# Mutating a nanobody against dTDP-4-dehydrorhamnose 3,5-epimerase

The target is dTDP-4-dehydrorhamnose 3,5-epimerase: MLIHETPLAGAALIELSELRDERGFFSRSFCREEFERAGLEPAVVQCNLSFNHRAGTLRGFHYQTEPNAEAKTIRCTRGAIYDVIVDLRPDSPTFLRHFGAELTADNRLALHVPRNFAHAYLTLADDTETVYQVSAAYTPGAERGLRWNDPALGVEWPAPVKLVSDKDAGWPLLSEVPAGSR

Starting nanobody, numbered sequentially along its chain: QVQLVESGGGLVQTGGSLRLSCAASGRTFSSYAMGWFRQAPGKEREFVSSIGAVSGMTFYANSVKGRFTISRDNAKNTVYLQMNSLKAEDTAVYYCAAIKFYPSYGMEEKYVAYWGQGTQVTVSS

In silico complex, binder last:
Amino acid sequence: MLIHETPLAGAALIELSELRDERGFFSRSFCREEFERAGLEPAVVQCNLSFNHRAGTLRGFHYQTEPNAEAKTIRCTRGAIYDVIVDLRPDSPTFLRHFGAELTADNRLALHVPRNFAHAYLTLADDTETVYQVSAAYTPGAERGLRWNDPALGVEWPAPVKLVSDKDAGWPLLSEVPAGSR
Amino acid sequence: QVQLVESGGGLVQTGGSLRLSCAASGRTFSSYAMGWFRQAPGKEREFVSSIGAVSGMTFYANSVKGRFTISRDNAKNTVYLQMNSLKAEDTAVYYCAAIKFYPSYGMEEKYVAYWGQGTQVTVSS
């Protein structure tokens, strides 16, 4: 794997190192040792699959609070997503900054999302599938979110949002939440 | 492997227009975000514009906003740069780039996977 830094420390773009022959290619999509060497979270507790029927479907922003905070590694296996992360680490020099990337079946890129980041994506094609691994189990009582269109974040989504769950549309705005309670 | 070939450069008067084209061959064009960089004599190569592979999201350097328009035609494996209201400061070699990462911030050369050979644009007063 080729692991590339992002402007948000600890978040990384992961490129496949393809070994090609007449059948196609082989590539390692996860390696514990390579993650450890790069300072990425090597633990994998769950692997999940998400399928979306329509382009313009938004999921997020989601995160889990300590002690159930999770790191994620997400890849698009069918179609395309615009994937956005927000740094929620209180002492980070990039606190509340965001980073976005196109993750597609064609580019096979993955994004590694550290603990204490919020994560969302917008589908850019119909019949879009993602696969992701997490370092902590889903814990409903620990789940929190940010509103996808919060003006304090300033995220520029590349396409209209056509479908979002009531839960994801209803996360409190940052202006509605006291700074000490985040 | 991707090969990129620019065309459409030339000599133009101040206030004029040019359209640059970049034809891609080799691996799937749709896998890459595409961009344009330029290098004026004695200067470092600088970002001009980029366009996402699927999103169609575009970025422009401040010096070209409102004057230049990037577009792509995936059926023709081609990216275009429409350059209007040209100024003497736009004189440079223009390079097409295939971009392996398409960040939400300004484009850096370390994100480029493949470069074209360049095409000269000269703006005379």

All structures and outcomes here come from comparing computer predictions, and none is measured.

## Mutant 1

Does asparagine in place of Ser55, in the binder's CDR2 loop, help or hurt?

Result: It hurts predicted binding badly. Ser55 hydrogen-bonds to target Glu102 through both backbone and side chain, and rests against that residue and target Pro158. With asparagine, no reliable binding pose emerges. Its amide can also form hydrogen bonds, but may be too large to sit where the hydroxyl does. The starting design remains the parent sequence, the best so far and the base for the next mutation.

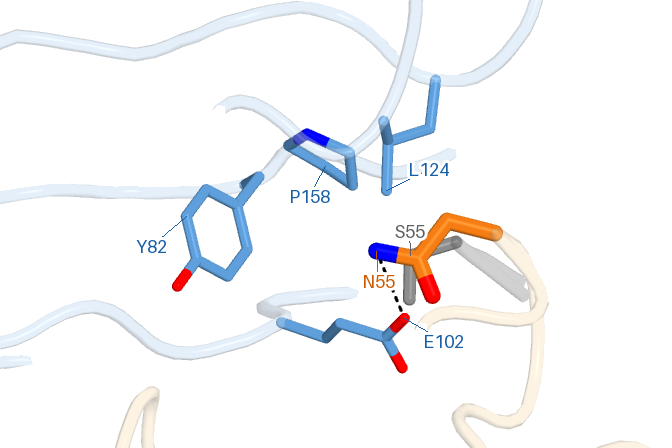
Asparagine (orange) in place of binder Ser55 (gray), with target Tyr82, Glu102, Leu124 and Pro158 in blue. In every panel, a dashed line is a polar contact in that particular model; only those that persist from model to model count as bonds in the text.

## Mutant 2

If the parent sequence acquires valine in place of Met57 in CDR2, which way does binding move?

Result: Sharply downward, the prediction says. Methionine lies against target Tyr82 and Pro158, whereas the valine mutant cannot be placed with confidence. Both side chains are hydrophobic, so the short, branched valine probably lacks the necessary reach or flexibility. Met57 stays.

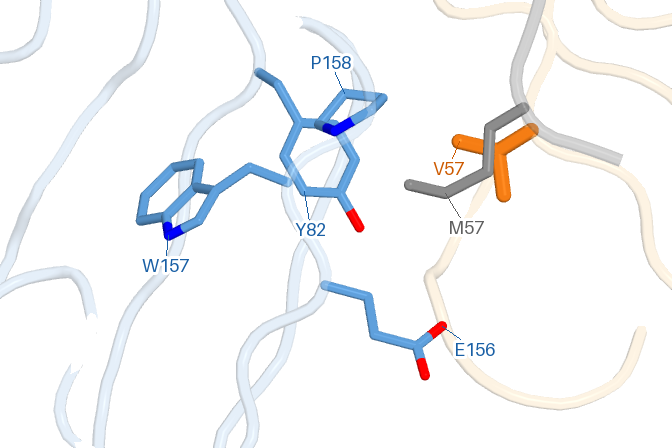
Valine in place of binder Met57, with target Tyr82, Glu156, Trp157 and Pro158.

## Mutant 3

With threonine in place of Tyr105 in the binder's CDR3, does binding suffer?

Result: No, it is predicted to hold steady. Tyrosine leans on target Pro7 and hydrogen-bonds to the backbone of target His98, while threonine only grazes them. These contacts therefore seem dispensable. With nothing gained, the parent sequence keeps Tyr105.

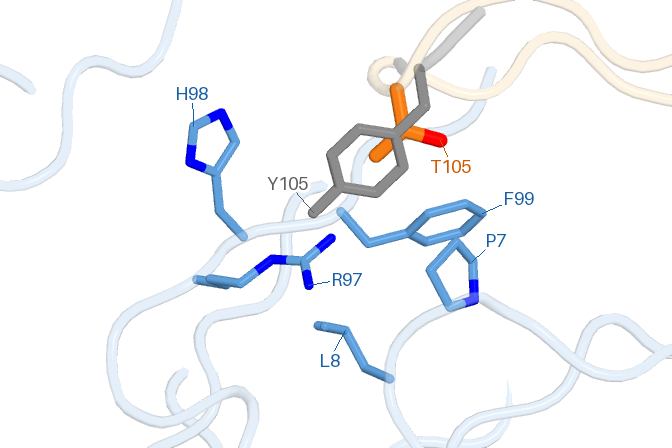
Threonine in place of binder Tyr105, with target residues including Pro7 and His98.

## Mutant 4

How does glutamine in place of Ser31, in CDR1, affect how favorable binding is?

Result: Computed binding is essentially unaffected. Serine sits against Asp106 in a target loop, and the longer glutamine reaches target Asn107 as well. Touching more of this polar loop brings no evident benefit, and the mutation is not kept.

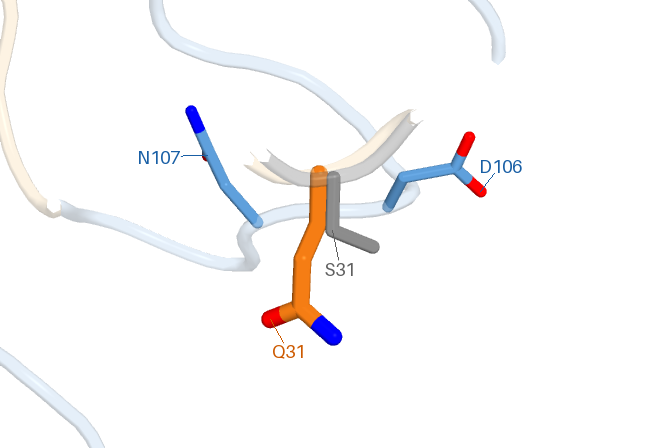
Glutamine in place of binder Ser31, with target Asp106 and Asn107.

## Mutant 5

Is arginine in place of Ser104, in CDR3, a good or a bad idea for binding?

Result: A bad one, as predicted binding drops. Ser104 pairs its backbone with that of Gly100 in a target strand, and its hydroxyl bonds to the same residue's backbone. The arginine mutant has no dependable pose. A long, positively charged side chain may be hard to accommodate here. Ser104 is retained.

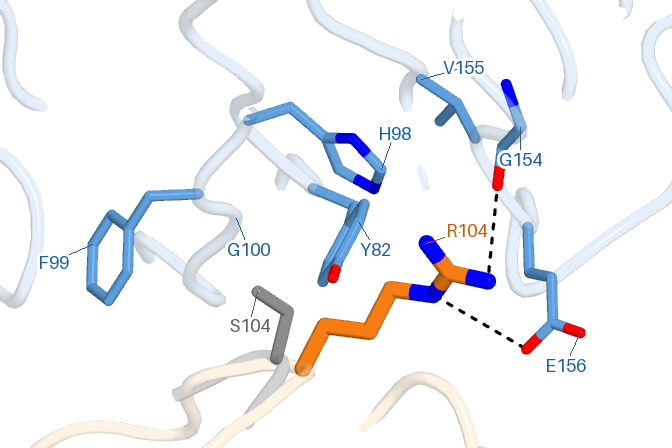
Arginine in place of binder Ser104, with target residues including Tyr82, Phe99, Gly100 and Glu156.

## Mutant 6

Does valine in place of Ser55 in CDR2 help or hurt?

Result: It hurts, with a large predicted loss. Valine has no hydroxyl to offer target Glu102, and the modelled complex becomes uncertain. Since polar asparagine also fails, the site probably needs serine's combination of small size and hydrogen bonding. The parent sequence is unchanged.

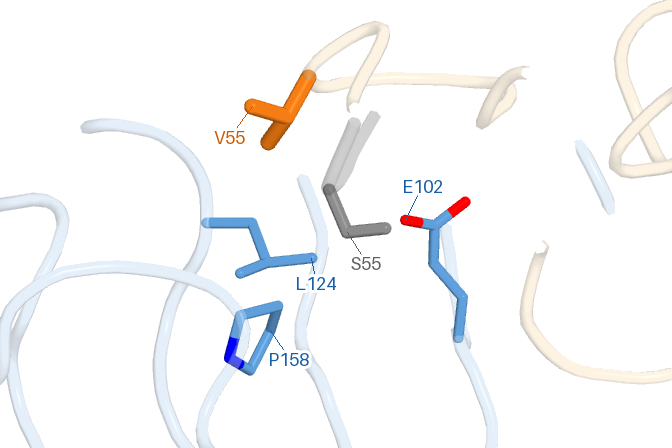
Valine in place of binder Ser55, with target Glu102, Leu124 and Pro158.

## Mutant 7

Suppose CDR3 takes threonine in place of Ser104. Where does binding go?

Result: Downward, according to the prediction. Threonine keeps a hydroxyl, yet no trustworthy pose shows it reproducing serine's bonds to target Gly100. Its extra methyl group may hinder the close approach of the two backbones. Serine stays.

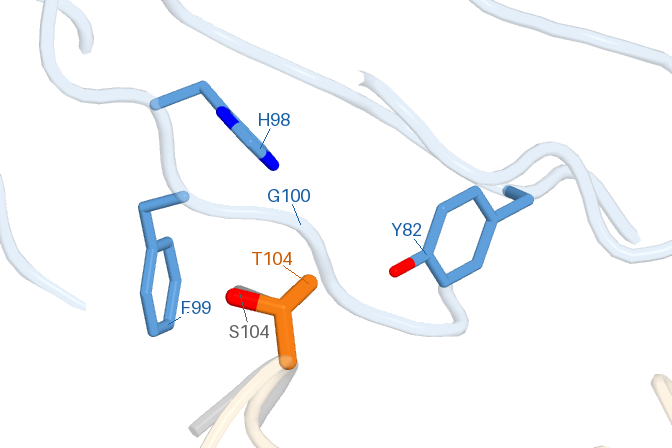
Threonine in place of binder Ser104, with target Tyr82, His98, Phe99 and Gly100.

## Mutant 8

Does binding suffer with asparagine in place of Val54 in CDR2?

Result: Yes, it is expected to suffer greatly. Valine nestles against target Ala80 and Leu124 while its backbone hydrogen-bonds to target Glu102. The mutant finds no convincing position on the target. A polar amide is likely a poor match for this nonpolar patch, where it would shed water with little compensation. Val54 is kept.

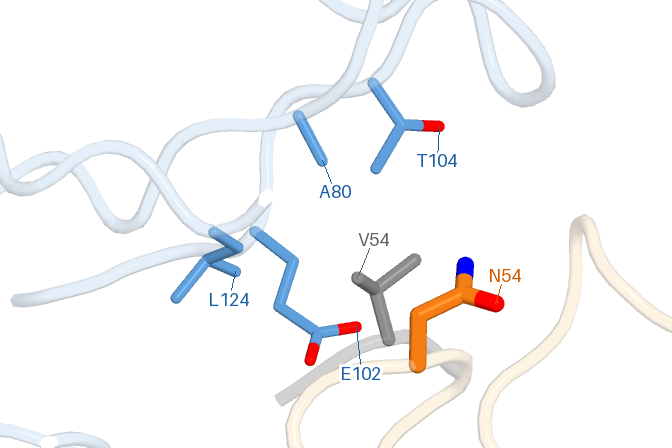
Asparagine in place of binder Val54, with the mutant laid onto the earlier design's pose beside target Ala80, Glu102, Thr104 and Leu124.

## Mutant 9

What happens to the favorability of binding with aspartate in place of Gly52 in CDR2?

Result: It falls steeply in the prediction. Glycine only brushes target Glu102, and with aspartate the binder's placement is unresolved. A carboxylate so near that glutamate would plausibly be repelled, although crowding could also contribute. The mutation is dropped.

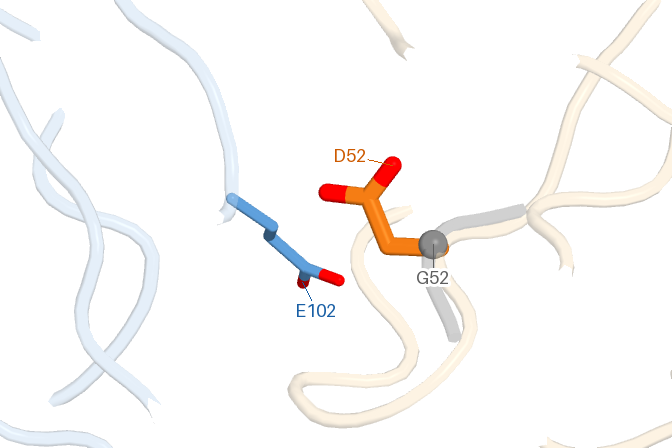
Aspartate in place of binder Gly52, with target Glu102.

## Mutant 10

Is alanine in place of Gly52 in CDR2 a good or a bad idea?

Result: A good one, as predicted affinity rises. Like glycine, alanine makes only glancing contact with target Glu102, and binder Ser55 stops packing against that residue, so the contacts do not explain the gain. A small, neutral methyl group may steady the loop without aspartate's charge or bulk. Ala52 joins the parent sequence.

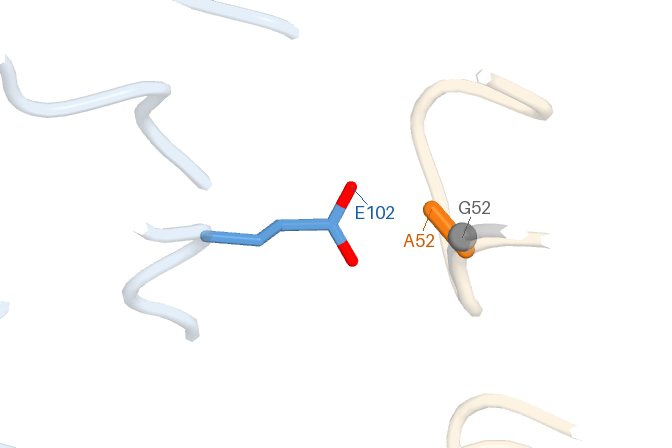
Alanine in place of binder Gly52, with target Glu102.

## Mutant 11

If this parent sequence acquires glutamine in place of Ser104 in CDR3, which way does binding move?

Result: Probably nowhere, since the prediction stays flat. Serine's hydrogen bonds and packing with target Gly100 disappear, and glutamine finds no lasting partner. Binder Pro103 also leaves target Phe99, while binder Ser31 trades packing against target Asp106 for a hydrogen bond to its backbone.

That bond may offer some compensation. Serine is evidently replaceable here, so its lost bonds alone may not explain the arginine and threonine results, though those mutants lack Ala52. The parent sequence keeps Ser104.

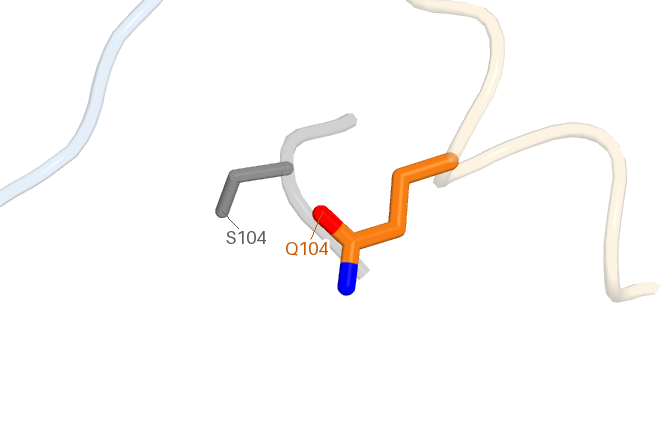
Glutamine in place of binder Ser104, with the old binder laid onto the new pose and no target residue near enough to draw.

## Mutant 12

With aspartate in place of Ser30 in CDR1, does binding suffer?

Result: Yes, modelled binding weakens. In the current parent sequence, Ser30 lightly touches target Asp106, whereas aspartate makes no consistent contact. Binder Arg27 also loses a salt bridge to target Glu18. Repulsion between the two aspartates may push CDR1 away. Ser30 stays.

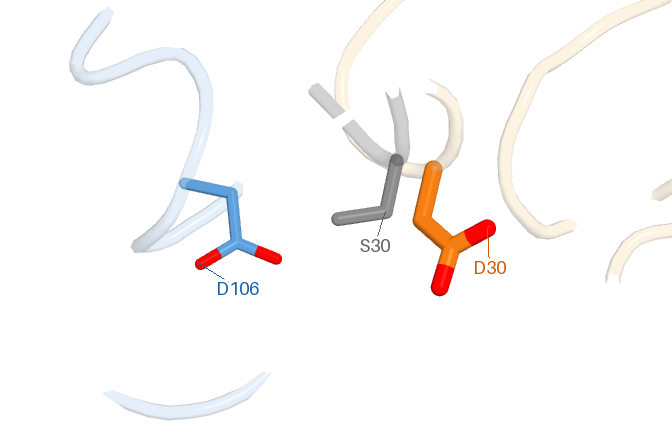
Aspartate in place of binder Ser30, with target Asp106.

## Mutant 13

How does threonine in place of Pro103, in CDR3, change the favorability of binding?

Result: It goes up by a large predicted margin. Threonine rests on target Phe99, as proline does, and the new contacts appear elsewhere. Binder Tyr102 forms a backbone-to-backbone hydrogen bond with target Glu102, and binder Tyr111 settles against target His4. Binder Arg27 loses its salt bridge to target Glu18 but also escapes the like charge of target Arg20.

Proline restricts backbone shape, while threonine suits extended strands, so the mutation may let CDR3 align better with the target strand. Thr103 is carried forward with Ala52.

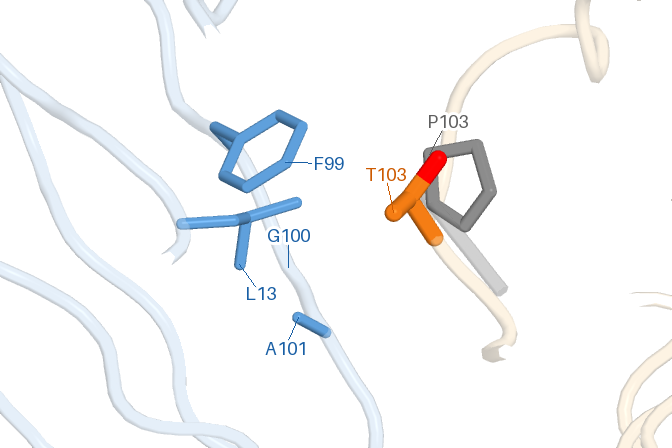
Threonine in place of binder Pro103, with target Leu13, Phe99, Gly100 and Ala101.

## Mutant 14

Does leucine in place of Tyr111 in CDR3 help or hurt?

Result: Neither, as computed binding is about the same. Leucine takes over tyrosine's contact with target His4, suggesting that a sizeable nonpolar surface is enough, without a ring or hydroxyl. The parent sequence retains Tyr111.

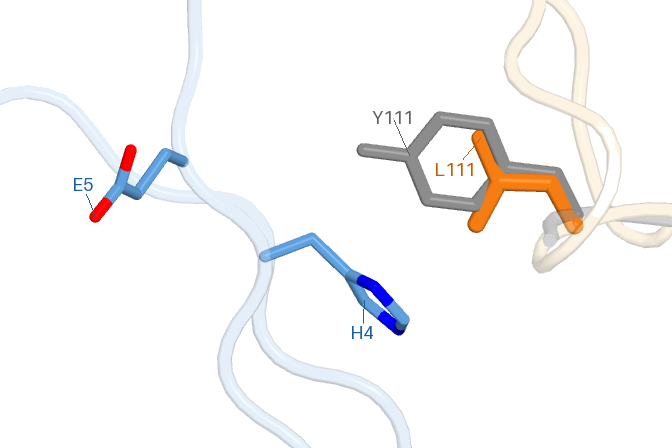
Leucine in place of binder Tyr111, with target His4 and Glu5.

## Mutant 15

Suppose CDR3 takes lysine in place of Gly106. Where does binding go?

Result: Upward, according to the prediction. Neither residue makes a persistent contact with the target, so the contacts leave this unexplained. Lysine might limit the loop's flexibility or attract acidic target residues from a distance. Lys106 is kept.

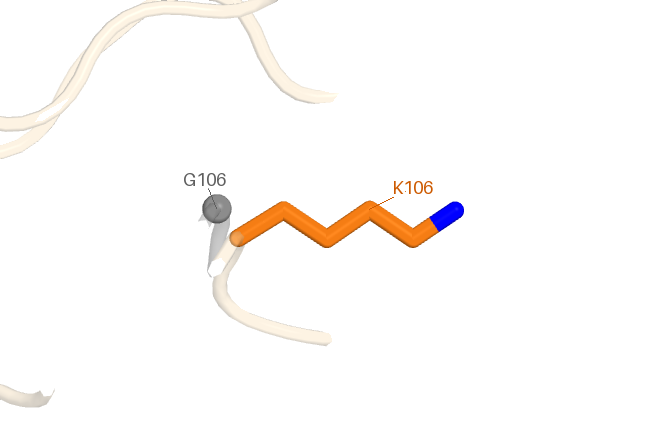
Lysine in place of binder Gly106, with no target residue near enough to draw.

## Which design comes out best?

The best design carries alanine in place of Gly52, threonine in place of Pro103 and lysine in place of Gly106. It is predicted to bind far better than the starting nanobody, with a confidently modelled interface.

Final sequence: QVQLVESGGGLVQTGGSLRLSCAASGRTFSSYAMGWFRQAPGKEREFVSSIAAVSGMTFYANSVKGRFTISRDNAKNTVYLQMNSLKAEDTAVYYCAAIKFYTSYKMEEKYVAYWGQGTQVTVSS

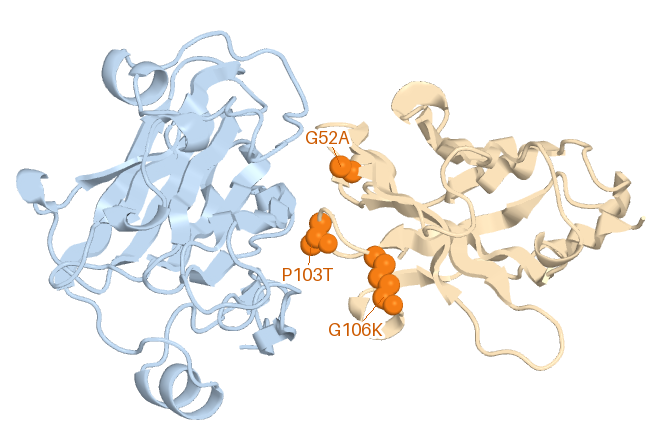
The whole final complex, with the target pale blue, the binder pale orange and the side chains that differ from the start as orange spheres.

## What does this target want from a binder?

The predictions favor a close CDR2 fit around target Glu102, which hydrogen-bonds to the backbones of binder Ala53, Val54 and Ser55. Among the side chains tried in this loop, they prefer small, neutral alanine at 52, nonpolar valine at 54 against target Ala80 and Leu124, serine's compact hydroxyl at 55, and long, flexible methionine at 57 against target Tyr82 and Pro158.

In CDR3, they favor backbone pairing with the target strand, binder Tyr102 with target Glu102 and binder Ser104 with target Gly100, with threonine preferred to proline between them. Lysine is favored at binder position 106 for unclear reasons. Binder Phe101 lies against target His4, Leu13 and Leu109, and binder Lys100 forms a salt bridge with target Glu15, but no mutant tests either. Binder positions 31, 105 and 111 each tolerate the one replacement tried.

The binder changes that the predictions disfavor are aspartate at 30 or 52, both near acidic target residues, a polar amide at 54, larger side chains at 55 and a short, branched one at 57. At 104, glutamine is tolerated, but arginine and threonine are best avoided.